The target is the C-terminal domain of the chromosomal replication initiator protein DnaA from Brevundimonas; the binder is a 93-residue minibinder.

Target sequence: MTGRIIARDVADFVAERHGMTFERLCVSSHRRSLARPRQIAMYAIRQLCPHMSLPHIGRLLGGRDHTTVLHGVRKIEGLMNTDDRIARVVDEVMVHFYAEPEHPVDTLLAVQIDAASKHLGALLHARRTELVRAA

Starting binder, the first current lead: SERERRERRKRAIALGIALFLAALVRKIERALAREDADGASDALRDLSELKEKVRSFAEEFGLERKFESPLARLSGVDRLLREERDAMARRAA

Backbone model:
């Protein structure tokens, strides 16, 4: 039994909240009306699905590479500080997935902590290996 | 009802911790990418705060057993990040 939030469900919710389909969210348009909801989805998936890599998020959202995802996450982080409407939409997405009755929040939180810890541990070990080689 | 209020409180606290965790992950990633020892020190303070938030949540809702392993994993990250922060500081000197 998995307690994980499914990234596609997050993307579907964000698309629906913006009055569009998942497929429209994924199109290769740079128009702000499409790019902004897509970036919100990138951000929300990164928060709710810590087990997913940036490349995997990019593949889900129209075959984008990891640098596009990282840029999108950073863009939303900045906009949340300056645009109350974006901050409110992001909060709505996060609350929605924490209110879902099929995901006991204590189990979900424990899974999220374990996934984040594994990610950070891998990152820190990789840096140590690189530094030893370079010395 | 009392049960409903307790469950709403549980969900609110859990969401707050999850958001704090996500922000902390990003802070650590940035500090490492930038070779920023001071940023890593700031992240270590947040990591200690995260552990306290998790511990308090577990105690309030009788979940100590469930969060023993997650807390131990966070302590492992704490140790590794502290070592890397110190290494970054030495390289900058």
């Amino acid at each position: 039994m998995t307690g994980r939030i499914i990234a596609r469900d997050v993307a579907d919710f964000v698309a629906e909240r913006h009055g569009m389909t998942f497929e429209r969210l994924c199109v290769s348009s740079h128009r702000r009306s499409l790019a902004r909801p897509r970036q919100i989805a990138m951000y929300a998936i990164r928060q709710l699905c810590p087990h997913m890599s940036l490349p995997h998020i990019g593949r889900l959202l129209g075959g984008r590479d990891h640098t596009t995802v990282l840029h999108g996450v950073r863009k939303i982080e900045g906009l949340m500080n300056t645009d109350d409407r974006i901050a409110r939409v992001v909060d709505e997405v996060m609350v929605h997935f924490y209110a879902e009755p099929e995901h006991p929040v204590d189990t979900l939180l424990a899974v999220q902590i374990d996934a984040a810890s594994k990610h950070l541990g891998a990152l820190l070990h990789a840096r140590r290996t690189e530094l030893v080689r370079a010395a | 009802s009392e049960r409903e209020r307790r469950e709403r409180r549980k969900r609110a606290i859990a969401l707050g911790i999850a958001l704090f965790l996500a922000a902390l992950v990003r802070k650590i990633e940035r500090a490492l990418a930038r070779e920023d020892a001071d940023g890593a020190s700031d992240a270590l303070r947040d990591l200690s705060e995260l552990k306290e938030k998790v511990r308090s949540f577990a105690e309030e809702f009788g979940l100590e057993r469930k969060f023993e392993s997650p807390l131990a994993r966070l302590s492992g990250v704490d140790r590794l990040l502290r070592e890397e922060r110190d290494a970054m500081a030495r390289r900058a000197a």

No protein described here was made or tested: the structures are computed models, and the effects on binding are predictions.

## Arg26Asn + Val77His

This double substitution was predicted to be neutral, and the current lead was retained. Binder Arg26, in helix 1, had formed a salt bridge with target Glu77 and a hydrogen bond with Gln47; Asn26 kept only contact with Glu77. In helix 3, Val77 had touched Ser117 and Leu120. His77 lost Leu120 but hydrogen-bonded to the backbone of Ser117, a polar gain that may have offset part of the loss.

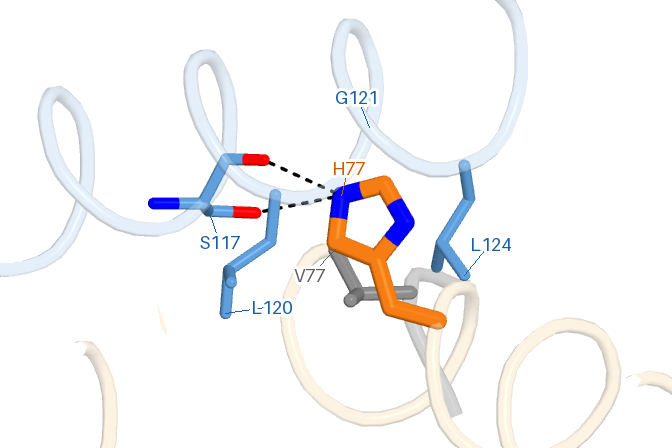
Close-up of Val77His, with the old side chain in gray, the new one in orange and target residues Ser117, Leu120, Gly121 and Leu124 in blue. In every panel, a dashed line is a polar contact in that particular model; the discussion ignores those that don't recur across predictions.

## Glu29Val

The predicted effect was neutral, so Glu29 stayed in the current lead. This helix 1 residue had paired with target Arg46 through a salt bridge and with His119 through a hydrogen bond. Val29 gave up both and only grazed His119, Leu120 and Leu123. The polar contacts of Glu29 therefore seemed to contribute little overall in the model.

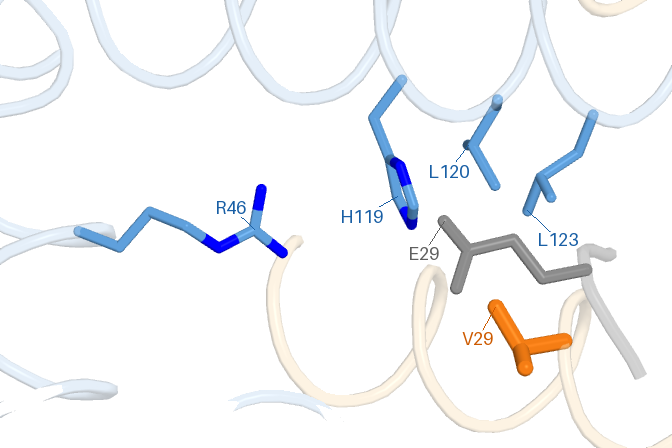
Close-up of Glu29Val beside target residues Arg46, His119, Leu120 and Leu123.

## Leu80Ser

Predicted affinity was essentially unchanged, and the variant was not carried forward. Leu80, in helix 3, had rested against target Leu124 and His125; the smaller, polar Ser80 still reached Leu124 but not His125. A large nonpolar side chain did not appear essential at this position.

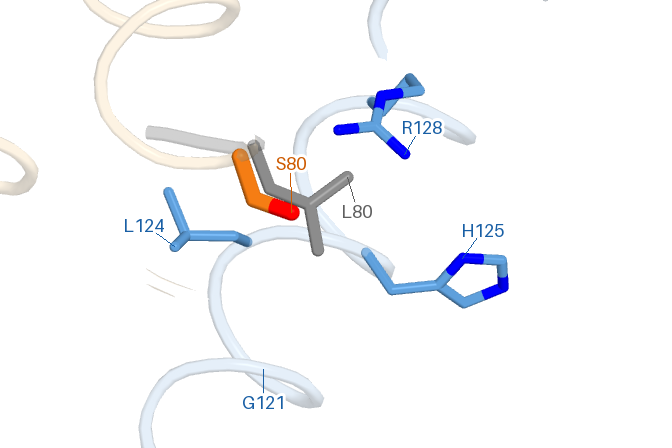
Close-up of Leu80Ser, showing target residues Gly121, Leu124, His125 and Arg128.

## Ala22Ser + Leu32Glu

The pair was computed to be neutral, leaving the current lead in place. Ala22 had touched target Gln47, whereas Ser22 made only marginal contact with Tyr43. Leu32, near the end of helix 1, had contacted Leu123, Leu124 and Arg127, with its backbone hydrogen-bonded to Arg127; Glu32 kept only Leu123. Elsewhere, binder Arg11 gained hydrogen bonds to the backbone of Glu100 and Pro101, which may have compensated.

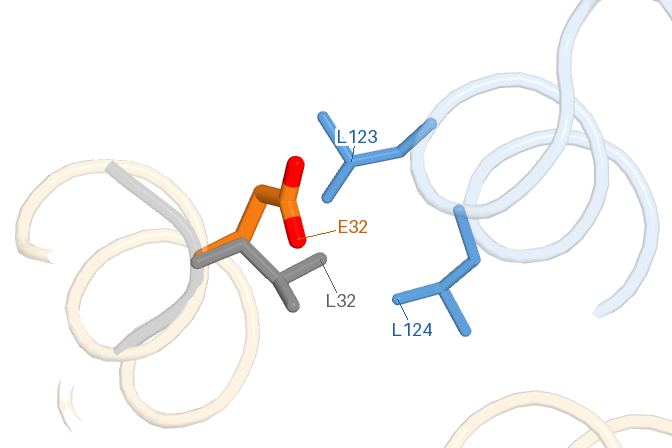
Close-up of Leu32Glu near target Leu123 and Leu124, with the old binder laid onto the new pose.

## Leu19Met + Leu80Tyr

This combination was predicted to be beneficial and became the current lead. In helix 1, Leu19 had been only marginally close to target Met94, while Met19 made firm contact with it. In helix 3, Tyr80 kept Leu124 but lost His125. Binder Arg11 also gained hydrogen bonds to the backbone of Glu100 and Pro101. Greater nonpolar contact at Met94 may have helped, but the two substitutions were not separated.

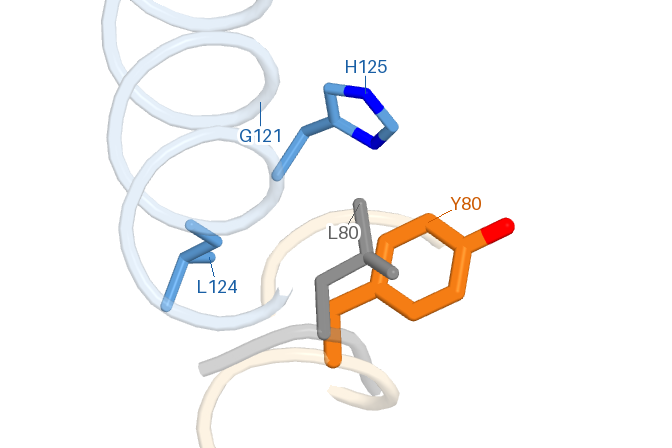
Close-up of Leu80Tyr with target residues Gly121, Leu124 and His125.

## Ala22Met + Arg73Lys

Predicted affinity increased again, and both substitutions were carried forward. Ala22 had barely reached target Tyr43 and Gln47; Met22 contacted both, along with Met94. In helix 3, Lys73 preserved the salt bridge that Arg73 had made with Asp114. The longer nonpolar side chain at position 22 plausibly contributed, although the pair leaves its share unproven. Met19 lost its contact with Met94.

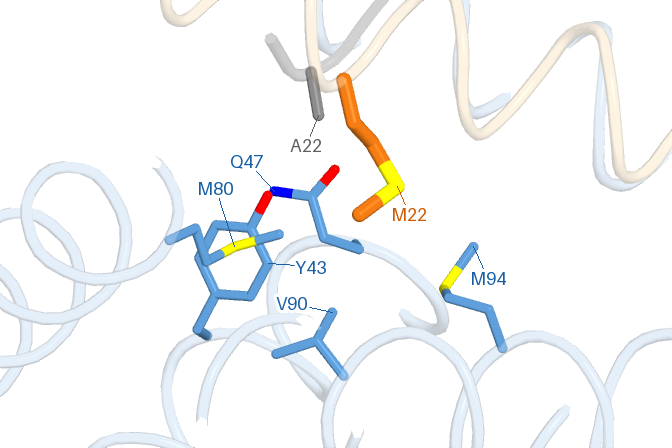
Close-up of Ala22Met among target residues Tyr43, Gln47, Met80, Val90 and Met94.

## Ala18Glu + Val77Ile

The predicted effect was negative, and the current lead remained unchanged. Ala18, in helix 1, had lain against target Tyr98; Glu18 instead contacted and hydrogen-bonded with Gln112. Ile77 retained Val77's contacts with Ser117 and Leu120. Neighboring Ala14 lost Tyr98, and Leu15 lost Met94 and Val95. Introducing charge into this largely nonpolar area may have been costly, though the pair does not isolate it.

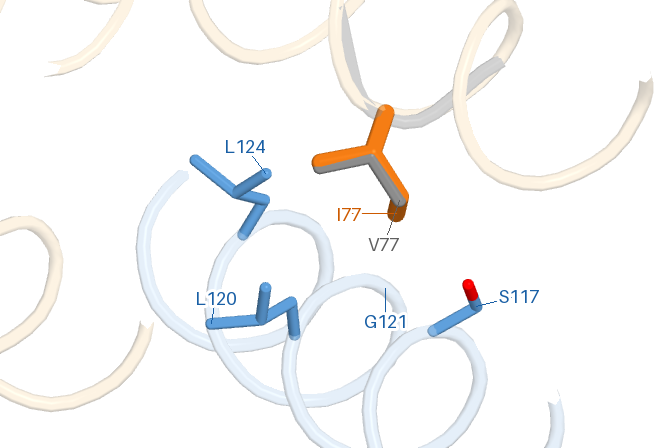
Close-up of Val77Ile near target residues Ser117, Leu120, Gly121 and Leu124, with the old binder laid onto the new pose.

## Ala14Gly + Glu35Asp

Together these substitutions were predicted to be strongly deleterious, and neither was kept. Ala14, in helix 1, had contacted target Tyr98 and Val105; Gly14 was only marginally close to Val105 and Leu109. In the loop after helix 1, Asp35 maintained Glu35's salt bridge with Arg127. The loss of even a small nonpolar side chain at position 14 may have mattered, but the two effects remain entangled.

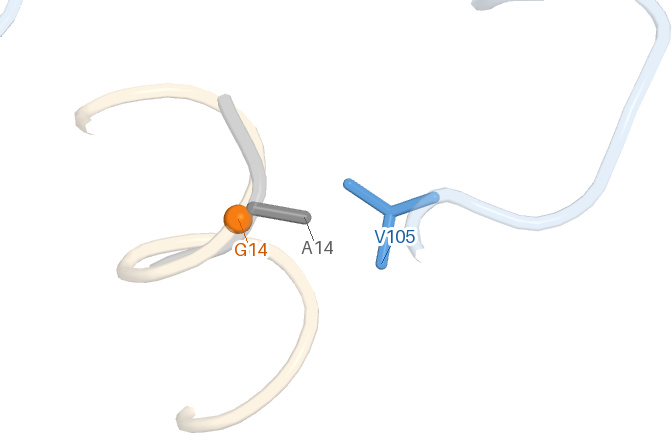
Close-up of Ala14Gly at target Val105, with the old binder laid onto the new pose.

## Arg11Phe + Leu32Met

A large drop in predicted affinity followed, and the current lead stood. Arg11, in helix 1, had hydrogen-bonded to the backbone of target Tyr98, Glu100, Pro101 and His103. Phe11 replaced those bonds with contacts to Val95, Tyr98 and Ala99. Met32 lost Leu123 but kept Leu124, Arg127 and the backbone hydrogen bond to Arg127. An aromatic side chain cannot replace arginine's charge or hydrogen bonds, a plausible contributor to the drop.

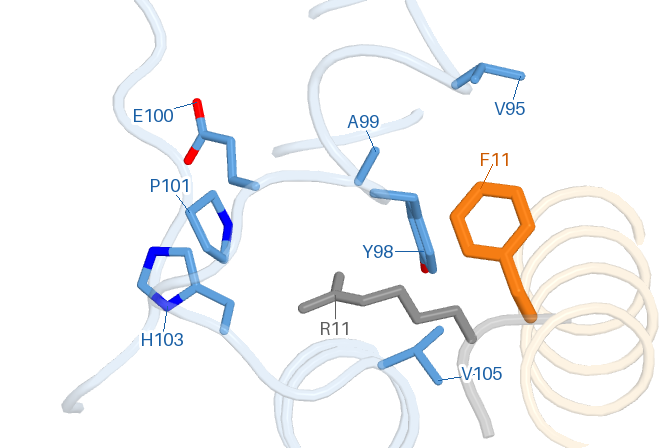
Close-up of Arg11Phe with target residues Val95, Tyr98, Ala99, Glu100, Pro101, His103 and Val105.

## Met19Ser

This single substitution was computed to be unfavorable and was set aside. In the current lead, Met19 contacted target Asp91; Ser19 had no steady target contact. Binder Arg26 also lost Met80 and its hydrogen bond with Asn81, as Arg30 lost its own bond to Asn81. The small, polar side chain was probably too short to maintain contact here.

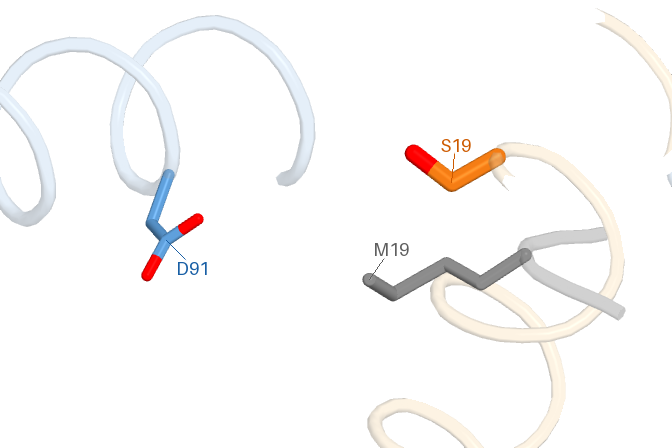
Close-up of Met19Ser beside target Asp91.

## Leu81Trp + Glu84Gln

The predicted effect was neutral, and neither substitution entered the current lead. Both positions lie in helix 3. Trp81 contacted target Leu124, just as Leu81 had. Gln84 exchanged Glu84's salt bridge with Arg127 for uncharged contact, while also keeping Leu124. The larger aromatic side chain gained no additional target partner, which may help explain the lack of improvement.

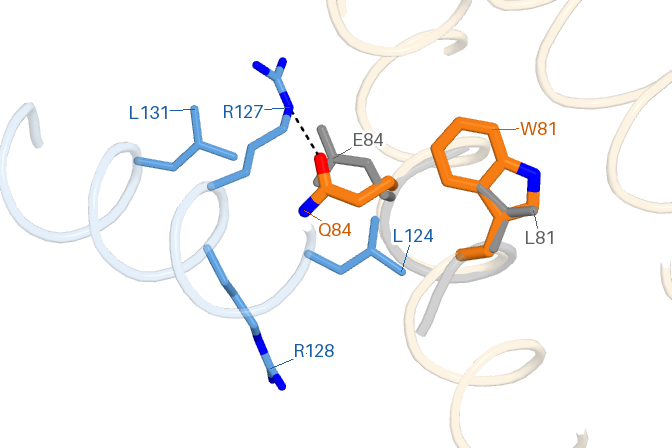
Close-up of Leu81Trp and Glu84Gln with target residues Leu124, Arg127, Arg128 and Leu131.

## Met22Phe

Predicted affinity decreased sharply, so Met22 was retained. Met22 had bridged target Tyr43, Gln47 and Met94. Phe22 kept Gln47 and reached Gln112, but lost Tyr43 and Met94. The rigid aromatic ring may have suited this site less well than methionine's flexible chain.

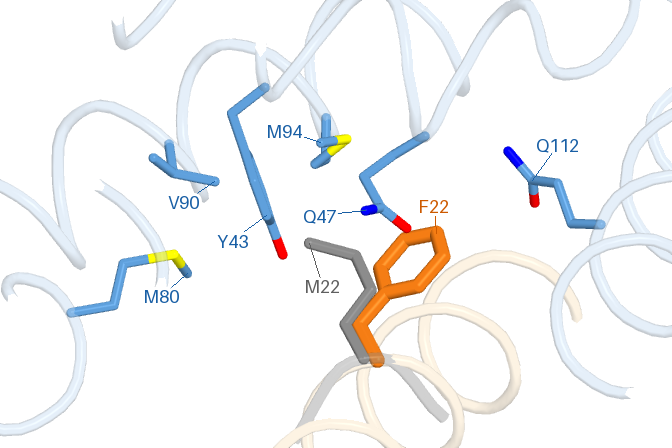
Close-up of Met22Phe among target residues Tyr43, Gln47, Met80, Val90, Met94 and Gln112.

## Lys66Tyr

This substitution was predicted to be strongly deleterious, and Lys66 remained. From helix 3, Lys66 had formed a salt bridge with target Asp106 and a hydrogen bond with Thr107. Tyr66 kept a hydrogen bond with Thr107 and added contact with Ala110, but lost Asp106. Removing the positive charge opposite an acidic residue is the likeliest reason.

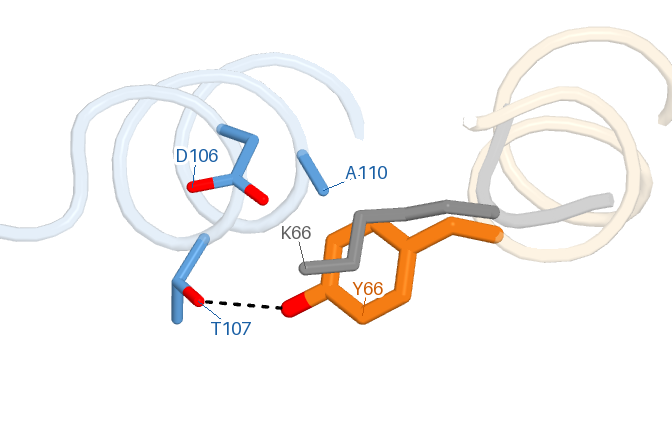
Close-up of Lys66Tyr with target residues Asp106, Thr107 and Ala110.

## Met19Leu

The predicted effect was positive, and the variant became the current lead, restoring the starting residue at position 19. Met19 had contacted target Asp91, whereas Leu19 contacted Met94. Pairing a nonpolar side chain with a nonpolar target residue, rather than an acidic one, may account for the gain.

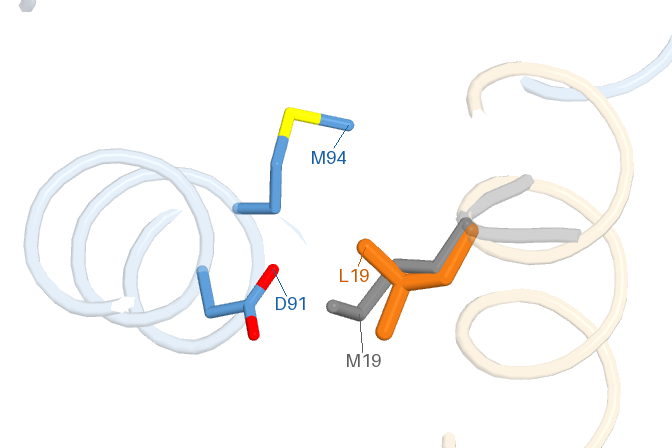
Close-up of Met19Leu with target residues Asp91 and Met94.

## Arg11Asn + Arg26Leu

These two substitutions were computed to be highly unfavorable, and both arginines stayed. Arg11 had touched target Ala99 and Val105; Asn11 kept only Val105. Arg26 had contacted Glu77 and Met80 and hydrogen-bonded with Asn81, but Leu26 had no steady target contact. The loss of two positive charges may have contributed, without showing which position mattered more.

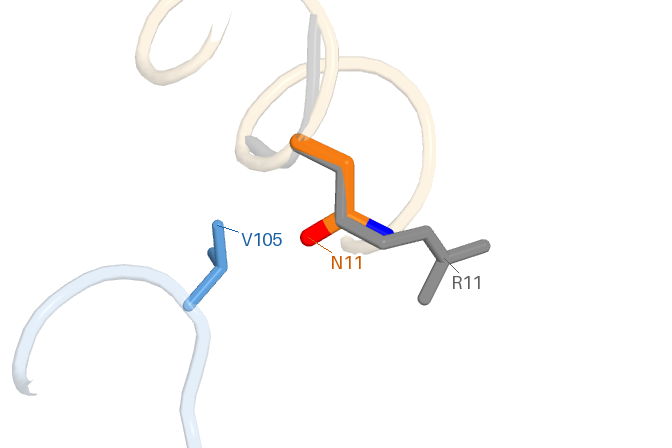
Close-up of Arg11Asn at target Val105, with the old binder laid onto the new pose.

## Arg11Met

On its own, this substitution was predicted to be deleterious, and it was not adopted. Met11 contacted target Tyr98 and Ala99 but lost Val105. Its nonpolar chain evidently did not replace arginine. Loss of positive charge may be involved, but the contacts do not settle the matter, since Arg11 made no polar contact with the target in this current lead.

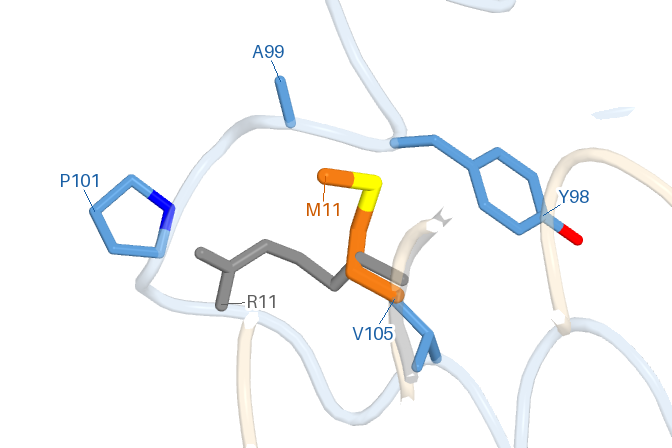
Close-up of Arg11Met with target residues Tyr98, Ala99, Pro101 and Val105.

## Ala14Phe

The substitution was predicted to be strongly deleterious, and Ala14 was kept. Phe14 retained target Val105 and added Ala99, Leu108 and Leu109, but lost Tyr98. Neighboring binder Leu15 lost both Met94 and Tyr98, and Ala18 lost Tyr98. The bulky ring probably disturbed the surrounding fit despite its own added contacts.

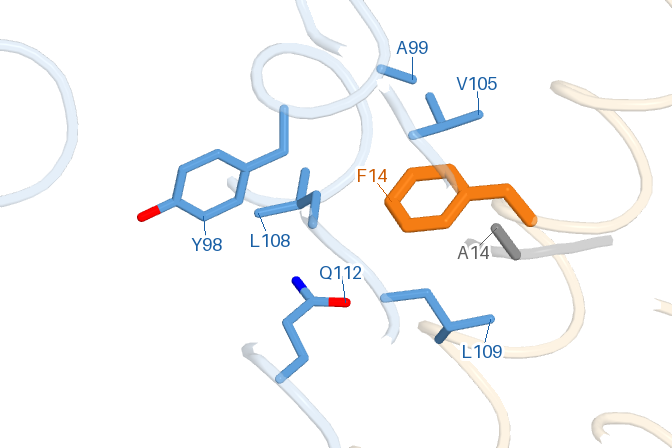
Close-up of Ala14Phe among target residues Tyr98, Ala99, Val105, Leu108, Leu109 and Gln112.

## Met22Leu + Leu63Arg

Predicted affinity decreased, and the current lead was unchanged. Leu22 retained target Met94 but lost Tyr43 and Gln47. In helix 3, Arg63 kept Leu63's contact with Asp106 and added a salt bridge to it. The shorter side chain at position 22 may have been a weakness, but the separate effects are unknown.

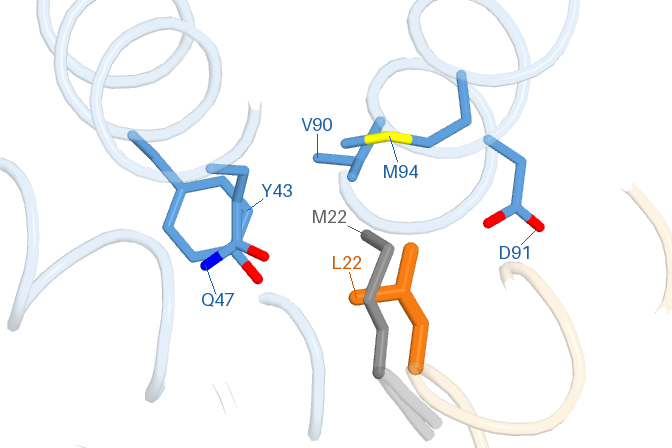
Close-up of Met22Leu with target residues Tyr43, Gln47, Val90, Asp91 and Met94.

## Val25Ile

This variant was predicted to be deleterious, leaving Val25 in place. Ile25, in helix 1, kept target Leu120 and added Ala116, while binder Lys10 lost contact with Val105. The local contacts do not explain the decline; the slightly larger side chain may simply have fitted less well.

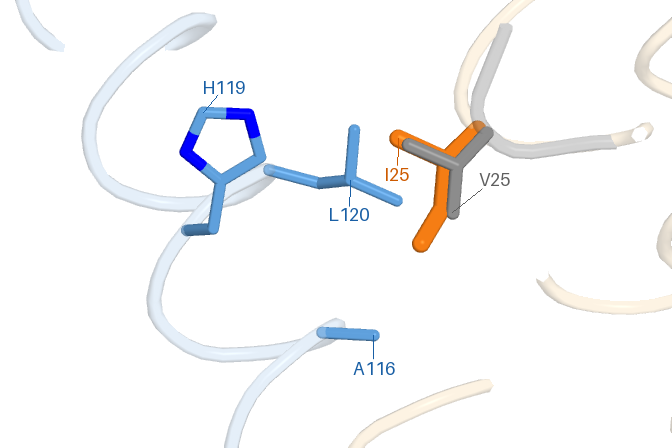
Close-up of Val25Ile with target residues Ala116, His119 and Leu120.

## The final design

The lead established by Met19Leu remained the overall best, with a large predicted improvement over the start. It differs from the starting binder by Ala22Met, Arg73Lys and Leu80Tyr; position 19 is leucine in both.

Final binder sequence: SERERRERRKRAIALGIALFLMALVRKIERALAREDADGASDALRDLSELKEKVRSFAEEFGLERKFESPLAKLSGVDRYLREERDAMARRAA

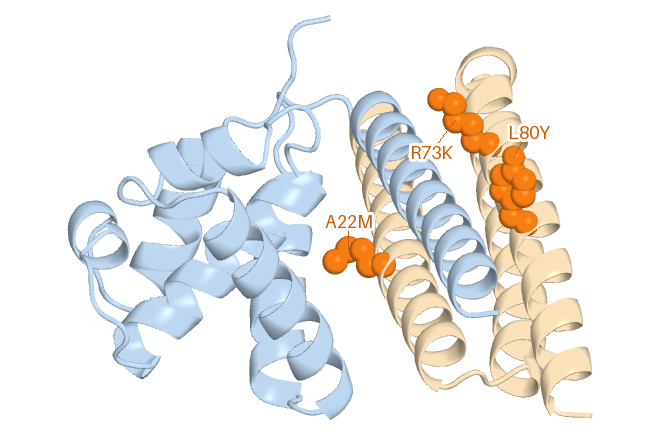
The whole final complex, with the target in pale blue, the binder in pale orange and the side chains that differ from the start as orange spheres.

## What this target favors

The predictions favor a largely nonpolar helix 1 face with a few well-placed charges. Position 22 favored methionine, which spans target Tyr43, Gln47 and Met94; phenylalanine was clearly worse, and leucine was worse in a combined variant. Position 19 favored leucine against Met94, with serine unfavorable. At position 14, alanine suited the space near Tyr98 and Val105: phenylalanine was strongly unfavorable, and glycine was too when paired with another substitution. Valine was preferred to isoleucine at position 25, and a charge at position 18 is best avoided, though that evidence is confounded.

Positive charge mattered most clearly at position 66, where lysine faces Asp106. Arginine was favored at position 11, since every replacement tried lowered predicted affinity, alone or in combination. At position 73, lysine preserved the salt bridge to Asp114. Arg26 contacts Glu77, Met80 and Asn81, but its importance is uncertain: one combined replacement was neutral and another strongly unfavorable.

The helix 3 surface near Leu124 seemed more tolerant. Serine at position 80 and the Leu81Trp + Glu84Gln pair were neutral, while tyrosine at position 80 belonged to a favorable pair. Nonpolar residues Leu21, Val54, Phe67, Pro70 and Leu74 surround target Ile113; they were never varied, so keeping them is a cautious choice rather than a tested lesson. Overall, the predictions favor matching side-chain size and charge to each site over simply adding bulk or contacts.